Biochemist: This site on a DUF2247 family protein from Saprospiraceae mixes hydrophobic helix surfaces with charged side chains and acidic loops. How does a nanobody cover the greasy parts without stranding those charges?

The target sequence is: MEAWEIDFEWLRIRHFLKDLMDQEKLPDLNNVLLLIGIRELGQAKEEWTKEEKRDLMNVAVCTLLEMEGYYQFHALDEEGWPHFEQLKPFDIKGVKDQEEWLKHKVIHYFKAKVFEDEVSVE

The starting nanobody is: EVQLVESGGGLVQAGGSLRLSCAASGSTSNIGKMGWYRQAPGKQRVVVASITRSGKTAYSNSVKGRFTISRDNAKNTVYLQMNSLKPEDTAVYYCWLLSRFLFSYWGQGTQVTVSS

A model of the two together, with the target as the first chain:
């Protein structure tokens, strides 16, 4: 996927989410990752602690890495939080453009897992 | 948990009109997008129309200009006004809801039959 295609698809996801949430501002990458984490957790709360938000962000990143084969879902803990097992090494700090990489994986996530229920007009 | 109940289906002659309703109940504070899908005999379920909480609509090309989607947020209800009905509109129509947390919910479906 070319860089201009990533920017285009990323903007489409942000508008989709803004409209879904009926909000004034387009969500940034961290907001989108947080939402992915909540979706994968399967629990909705009015408020999340700072530590819980970091854990949700981690769930999101592990989910994206699982799609790429670096991690695999292992089990839910007693509180229903997913835990992942590393299958092969990956260092996100070694990625030259981490934000663009994450946007690309988020686009794949939405196409594979979210838009699956919203089939395109035929 | 959200439950969806459709109503308003039935038999109508070509050129006629029907209005479908779908009421959401249960945990309704996180309702985001609502819409309608349909499944004709022997075919896949496809989108007909959708509407956001703010009222932004989208329609499949086959129904543009004939169908109108609307919603009443106070009643957590979505409506589909179907005008100029054709035999090819015959299908089971399913209410659909996407929560703010990206959870999908489906109704049981209501039959719409358009005779020539």
């Amino acid at each position: 996927m070319e860089a201009w295609e990533i920017d285009f698809e990323w903007l489409r996801i942000r508008h989709f989410l803004k409209d879904l949430m009926d909000q004034e501002k387009l969500p940034d990458l961290n907001n989108v990752l947080l939402l992915i984490g909540i979706r994968e957790l399967g629990q909705a709360k009015e408020e999340w602690t700072k530590e819980e938000k970091r854990d949700l962000m981690n769930v999101a990143v592990c989910t994206l890495l699982e799609m790429e084969g670096y991690y695999q879902f292992h089990a839910l803990d007693e509180e229903g939080w997913p835990h992942f097992e590393q299958l092969k090494p990956f260092d996100i700090k070694g990625v030259k453009d981490q934000e663009e990489w994450l946007k690309h994986k988020v686009i794949h996530y939405f196409k594979a897992k979210v838009f699956e229920d919203e089939v395109s007009v035929e | 948990e959200v439950q969806l109940v459709e109503s308003g289906g039935g038999l109508v002659q070509a050129g006629g009109s029907l209005r479908l309703s779908c009421a959401a109940s249960g945990s309704t504070s996180n309702i985001g997008k609502m819409g309608w899908y349909r499944q004709a005999p022997g075919k896949q379920r496809v989108v007909v129309a959708s509407i956001t909480r703010s009222g932004k609509t989208a329609y499949s090309n086959s129904v543009k200009g004939r169908f109108t989607i609307s919603r009443d947020n106070a009643k957590n209800t979505v409506y589909l006004q179907m005008n100029s009905l054709k035999p090819e509109d015959t299908a089971v129509y399913y209410c659909w809801l996407l929560s703010r947390f990206l959870f999908s919910y489906w109704g049981q479906g209501t039959q719409v039959t358009v005779s020539s």

Structural biologist: We can compare candidates with the best design so far, the reference, which is initially this nanobody. Every structure and outcome here is predicted, not measured. Numbering runs sequentially along each chain, without an antibody scheme.

Biochemist: Take the binder substitutions S54N/S104F. What do those serines do?

Structural biologist: S54 in CDR2 grazes the target's D22, and S104 in CDR3 hydrogen-bonds to its D117. The pair gives a predicted loss, with no reliable bound structure. Phenylalanine cannot replace that hydroxyl bond, which may matter, though N54 could share the blame.

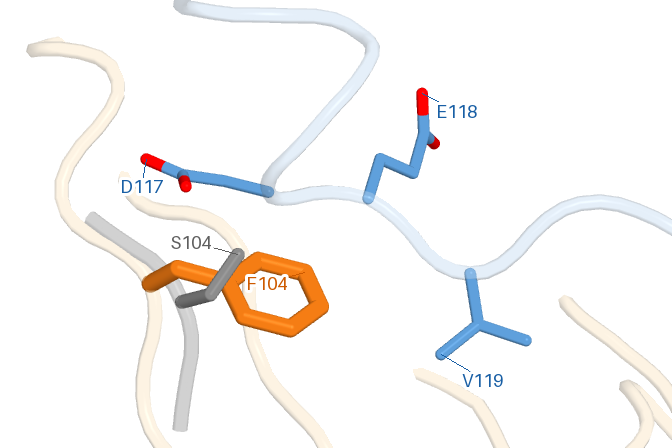
S104F near the target's D117, E118 and V119, with the old side chain gray, the new one orange and target residues blue. In every panel, a dashed line is a polar contact in that particular model; the text goes by what most predictions agree on, which may be fewer bonds.

Biochemist: What about T52S/Y59H/L98F?

Structural biologist: In CDR2, T52 and Y59 brush the target's D19 and V121, respectively, while L98 in CDR3 rests against its F16 and L20. Predicted affinity is lower, and the placement is uncertain. A rigid ring might crowd leucine's space, but the substitutions cannot be separated.

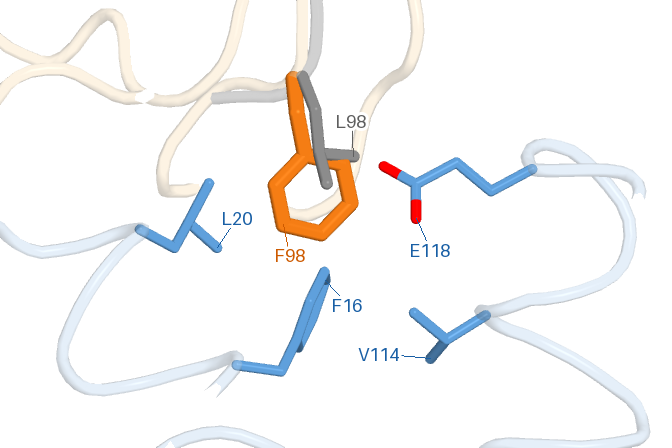
L98F, overlaid on the reference pose, with the target's F16, L20, V114 and E118.

Biochemist: And Y59G/L102A/S104Y?

Structural biologist: Besides Y59's light touch and S104's hydrogen bond, this alters CDR3's L102, which nestles among the target's F16, L35, R39, F110 and V114. The candidate underperforms in silico and has no dependable pose. Alanine would plausibly leave that hydrophobic pocket underfilled, although the other changes may contribute.

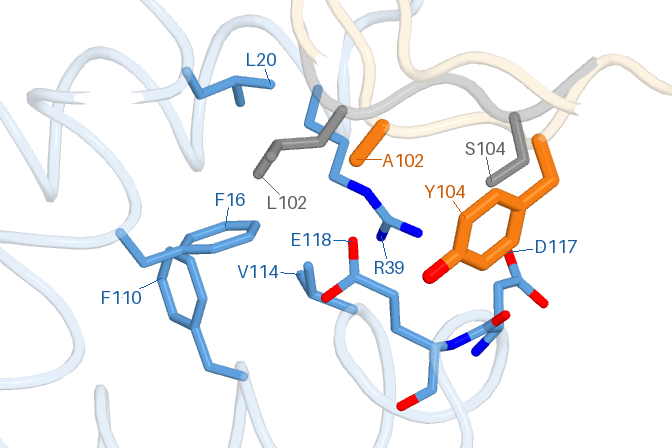
L102A/S104Y, overlaid on the reference pose, with target residues including F16, R39, F110 and D117.

Biochemist: How does L98V/R100K fare?

Structural biologist: L98 meets the target's F16 and L20, and R100, also in CDR3, lies against its M21. Predicted binding is reduced, and the new contacts are unresolved. Both substitutions keep their chemical class, so reach or shape may be responsible.

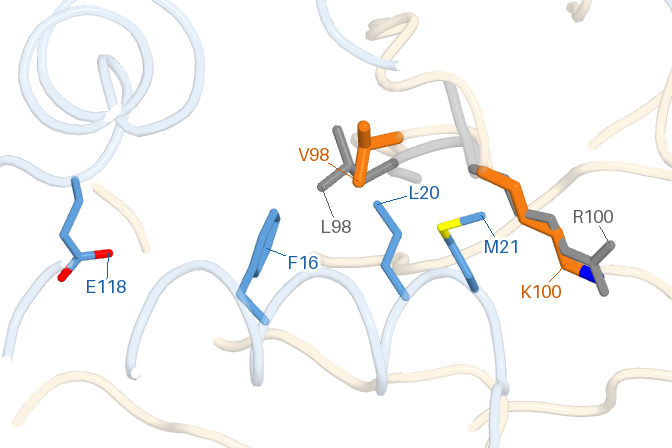
L98V/R100K with the target's F16, L20, M21 and E118.

Biochemist: Suppose the only substitution is L98M.

Structural biologist: That replaces the same leucine over the target's F16 and L20. Predicted binding is essentially unchanged. Methionine reaches both residues too, presumably because it is flexible, hydrophobic and similar in volume. The reference keeps leucine.

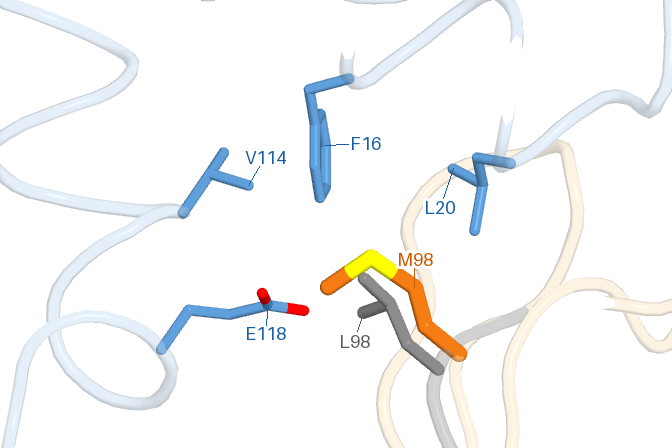
L98M with the target's F16, L20, V114 and E118.

Biochemist: What happens with Y59D?

Structural biologist: The tyrosine only skims the target's V121. Predicted affinity stays about level. Aspartate makes no persistent target contact, suggesting that this position contributes little. The starting design remains the reference.

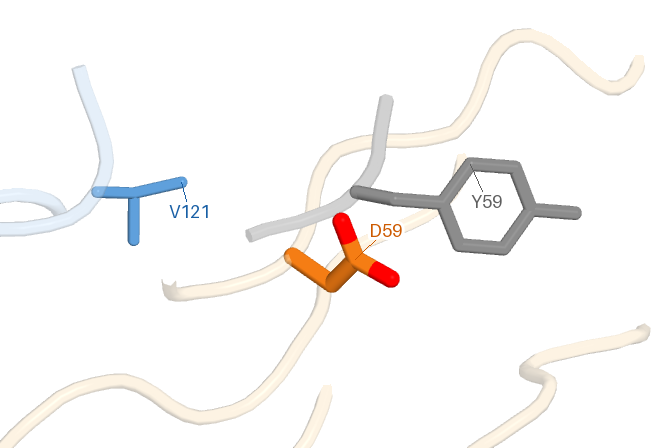
Y59D with the target's V121.

Biochemist: Next is G32R/R100L/S104H.

Structural biologist: G32 in CDR1 just reaches the target's L20, R100 contacts its M21, and S104 bonds to its D117. This is expected to be a weaker binder, and its position on the target is unclear. Added bulk at 32, lost charge at 100 or altered hydrogen bonding at 104 could each be the cause.

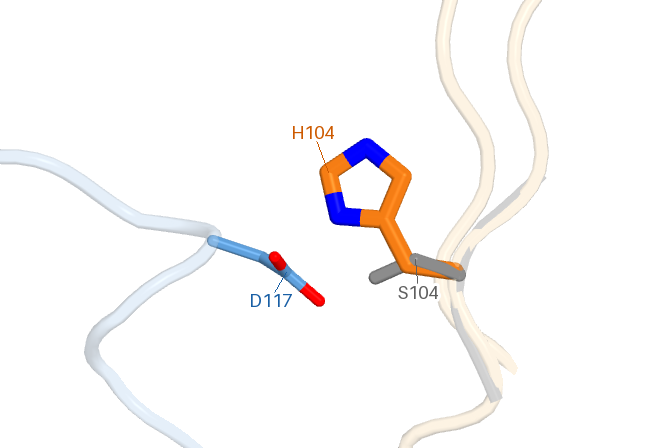
S104H, overlaid on the reference pose, with the target's D117.

Biochemist: What does R100H/L102Q do?

Structural biologist: It changes the arginine beside the target's M21 and the leucine in the pocket around its L35 and F110. The result is a predicted loss, without a trustworthy complex. Burying glutamine's polar amide there would probably be costly, but histidine's effect is mixed in.

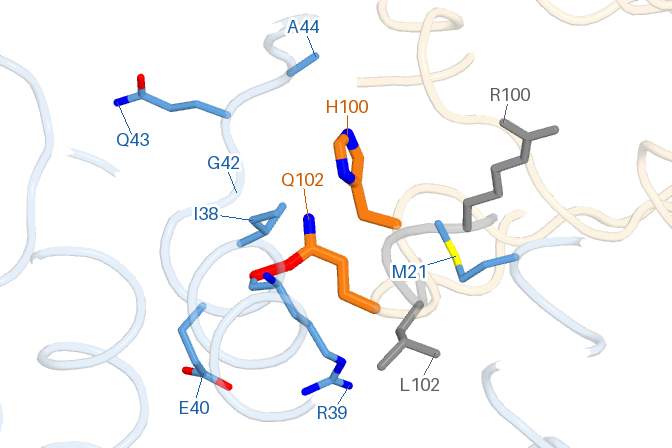
R100H/L102Q with target residues including M21, I38, R39 and A44.

Biochemist: And L98V by itself?

Structural biologist: Again the starting point is leucine against the target's F16 and L20. Predicted affinity is lower, so this substitution suffices for a loss without R100K. No clear pose emerges, but valine, a carbon smaller, may be too short for a patch that leucine and methionine both reach.

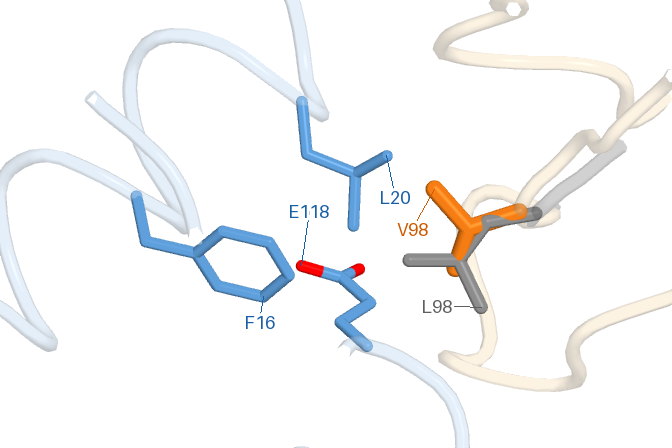
L98V with the target's F16, L20 and E118.

Biochemist: What about G32V alone?

Structural biologist: The glycine has only a glancing contact with the target's L20. Valine underperforms in silico, leaving the binding geometry uncertain. So faint a contact does not explain that. Perhaps CDR1 needs glycine's backbone freedom, or lacks room for a side chain.

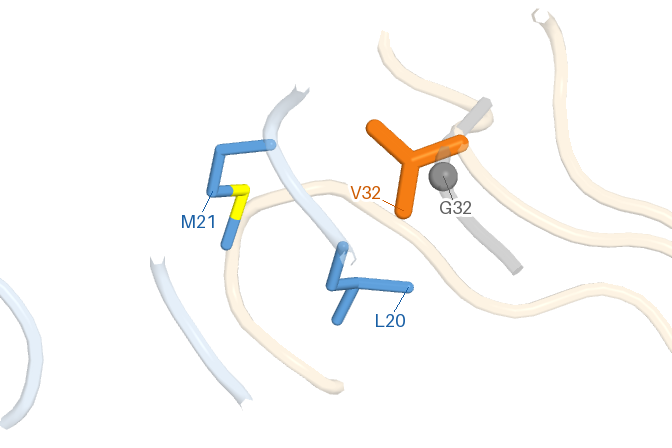
G32V with the target's L20 and M21.

Biochemist: Then consider R53K/R100W/L102W.

Structural biologist: R53 in CDR2 leans on the target's D22, R100 on its M21, and L102 occupies the hydrophobic pocket. Predicted binding is reduced, with no convincing pose. The tryptophans may be too bulky for this stretch of CDR3, though none of the substitutions is isolated.

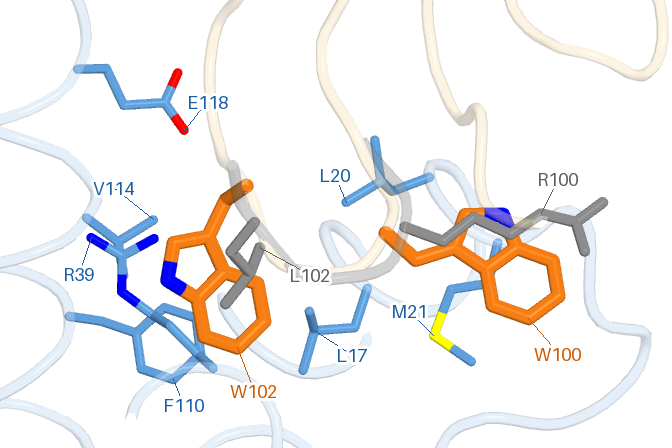
R100W/L102W with target residues including L20, M21, R39 and F110.

Biochemist: How about W96F/F103V?

Structural biologist: Both are in CDR3, where W96 lies against the target's E118 and F103 against its R39 and G42. A weaker binder is expected, and its contacts cannot be assigned. Both side chains shrink, so lost contact surface or poorer support for the loop could account for it.

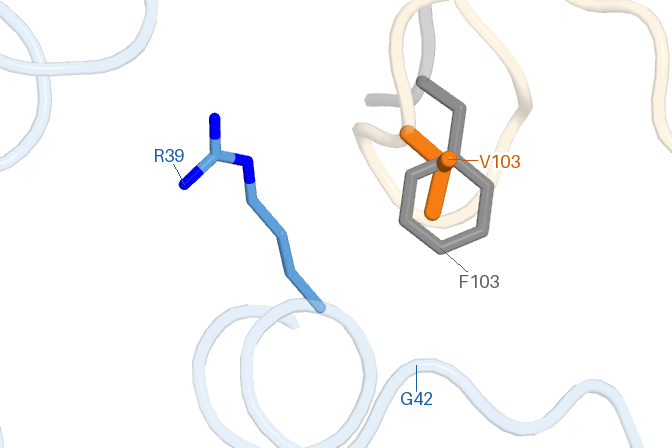
F103V with the target's R39 and G42.

Biochemist: And G32D/L102I?

Structural biologist: G32 sits at the edge of the target's L20, and L102 is in the pocket. This candidate shows a predicted loss and no settled pose. Isoleucine branches nearer the backbone and might fit differently. But valine at 32 already gives a loss, so replacing the glycine may be enough.

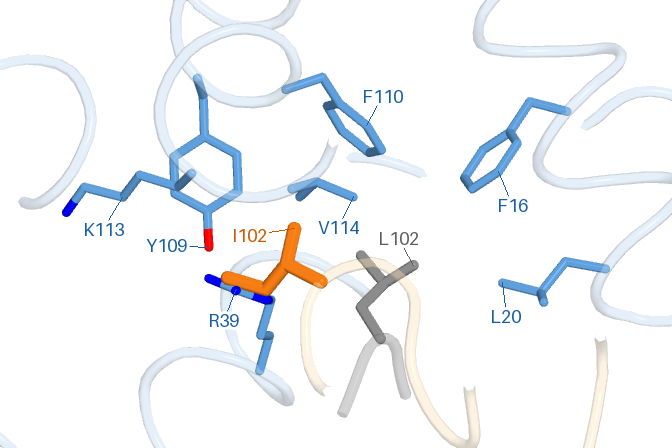
L102I, overlaid on the reference pose, with target residues including F16, R39, F110 and V114.

Biochemist: What does F103R do alone?

Structural biologist: It removes the ring lying against the target's R39 and G42. The candidate outperforms the starting design in silico and becomes the reference. R103 hydrogen-bonds to the backbone of R39. Bringing arginines together looks unfavorable, but a long side chain can reach a backbone carbonyl, and that bond may outweigh the repulsion.

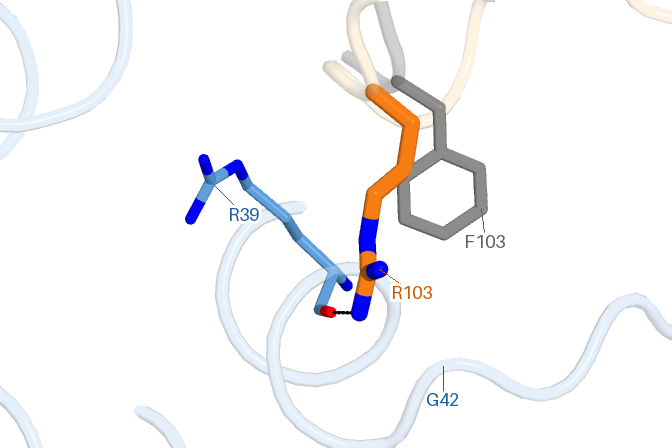
F103R with the target's R39 and G42.

Biochemist: From there, what about K33I/R53K/R103F?

Structural biologist: K33 in CDR1 forms a salt bridge with the target's E118, R53 now only grazes its D22, and R103 holds the backbone of its R39. Predicted affinity is far lower, and no credible pose remains. Restoring phenylalanine removes the arginine's hydrogen bonding, a likely part of the cost, but the other substitutions' shares are unknown. The reference keeps R103.

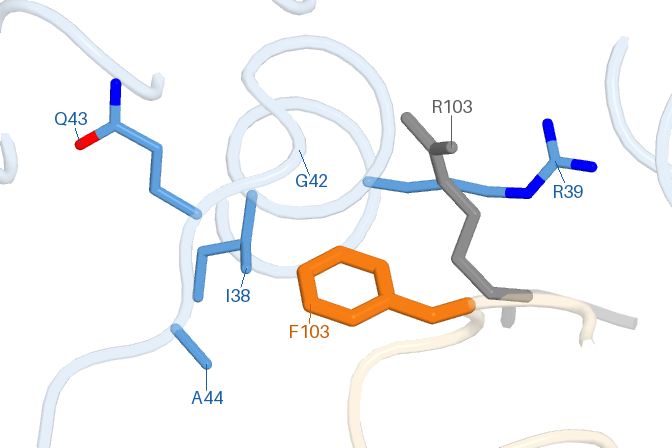
R103F with target residues including I38, R39, G42 and A44.

Biochemist: And K33I/L98I/F101T?

Structural biologist: K33 pairs with the target's E118, L98 covers its F16 and L20, and F101 in CDR3 meets its I38 and A44. Predicted binding is improved, and all three substitutions enter the reference. I33 gives up the salt bridge and settles against F16 and L20, I98 retains F16, and T101 retains I38.

Elsewhere, the binder's T52 gains contact with D19, S54 hydrogen-bonds to D22, and R100 bonds to the backbone of L20. Its Y37 loses a hydrogen bond to the E118 backbone, and L102 loses V114. The isoleucines may share the hydrophobic patch and seat the binder more snugly along that helix, but no single substitution can be credited.

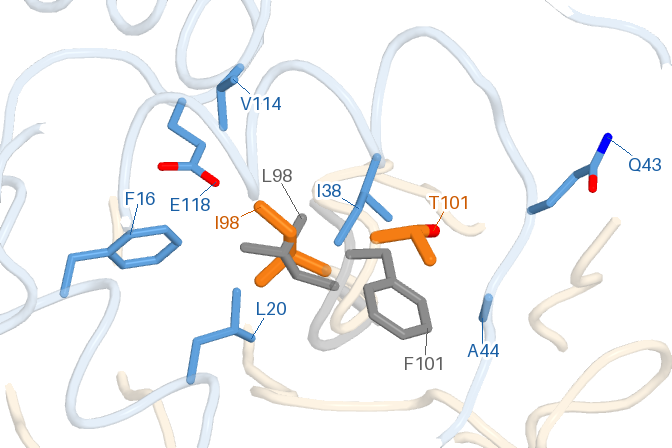
L98I/F101T with target residues including F16, L20, I38 and A44.

Biochemist: What about R53K/T101D on that background?

Structural biologist: R53 brushes the target's D22, and T101 contacts its I38. This brings a predicted gain, so both substitutions are carried forward. K53 still only skims D22, D101 lightly touches the target's R39, and L102 regains V114. Aspartate could ease the concentration of positive charge near R39, but it forms no evident salt bridge, and these contacts explain the gain only weakly.

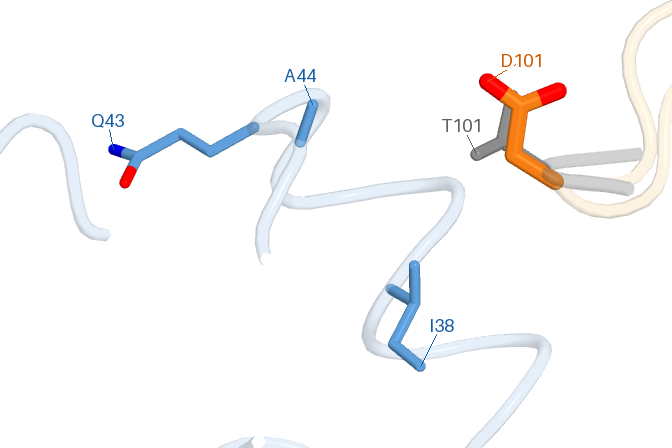
T101D with the target's I38, Q43 and A44.

Biochemist: Which design comes out best overall?

Structural biologist: That last candidate, carrying K33I/R53K/L98I/F101D/F103R relative to the start. It is expected to be a much stronger binder than the starting nanobody, although confidence in its modelled interface is only moderate.

Its sequence is: EVQLVESGGGLVQAGGSLRLSCAASGSTSNIGIMGWYRQAPGKQRVVVASITKSGKTAYSNSVKGRFTISRDNAKNTVYLQMNSLKPEDTAVYYCWLISRDLRSYWGQGTQVTVSS

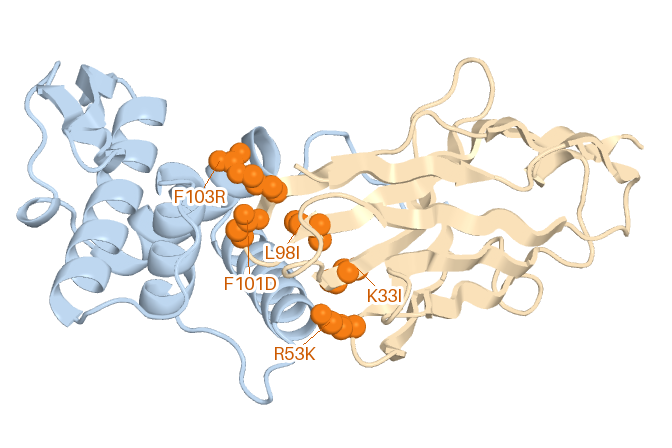
The final complex, with the target pale blue, the binder pale orange and side chains that differ from the start as orange spheres.

Biochemist: So what does this target want from a binder?

Structural biologist: The predictions favor medium-sized aliphatic side chains on its helices. The binder's I33 and I98 cover the target's F16, with I33 also reaching L20, while L102 sits among its L35, R39, F110 and V114. Toward the target's tail, framework residues Y37 and V46 contact V119 and E122, respectively.

Around that core, they favor hydrogen-bond donors and positive charges. The binder's R103 bonds to the R39 backbone despite the like charge nearby. R100 bonds to the L20 backbone and forms a salt bridge with D22, which S54 also engages, while K56 pairs with D19. Position 101 needs no aromatic ring in this combination, and the original salt bridge to E118 appears dispensable.

They disfavor valine at binder positions 32 and 98, and prefer arginine to phenylalanine at 103. Every candidate that replaces R100, L102 or S104 also shows a predicted loss, though always alongside other substitutions, so keeping those residues is the cautious choice.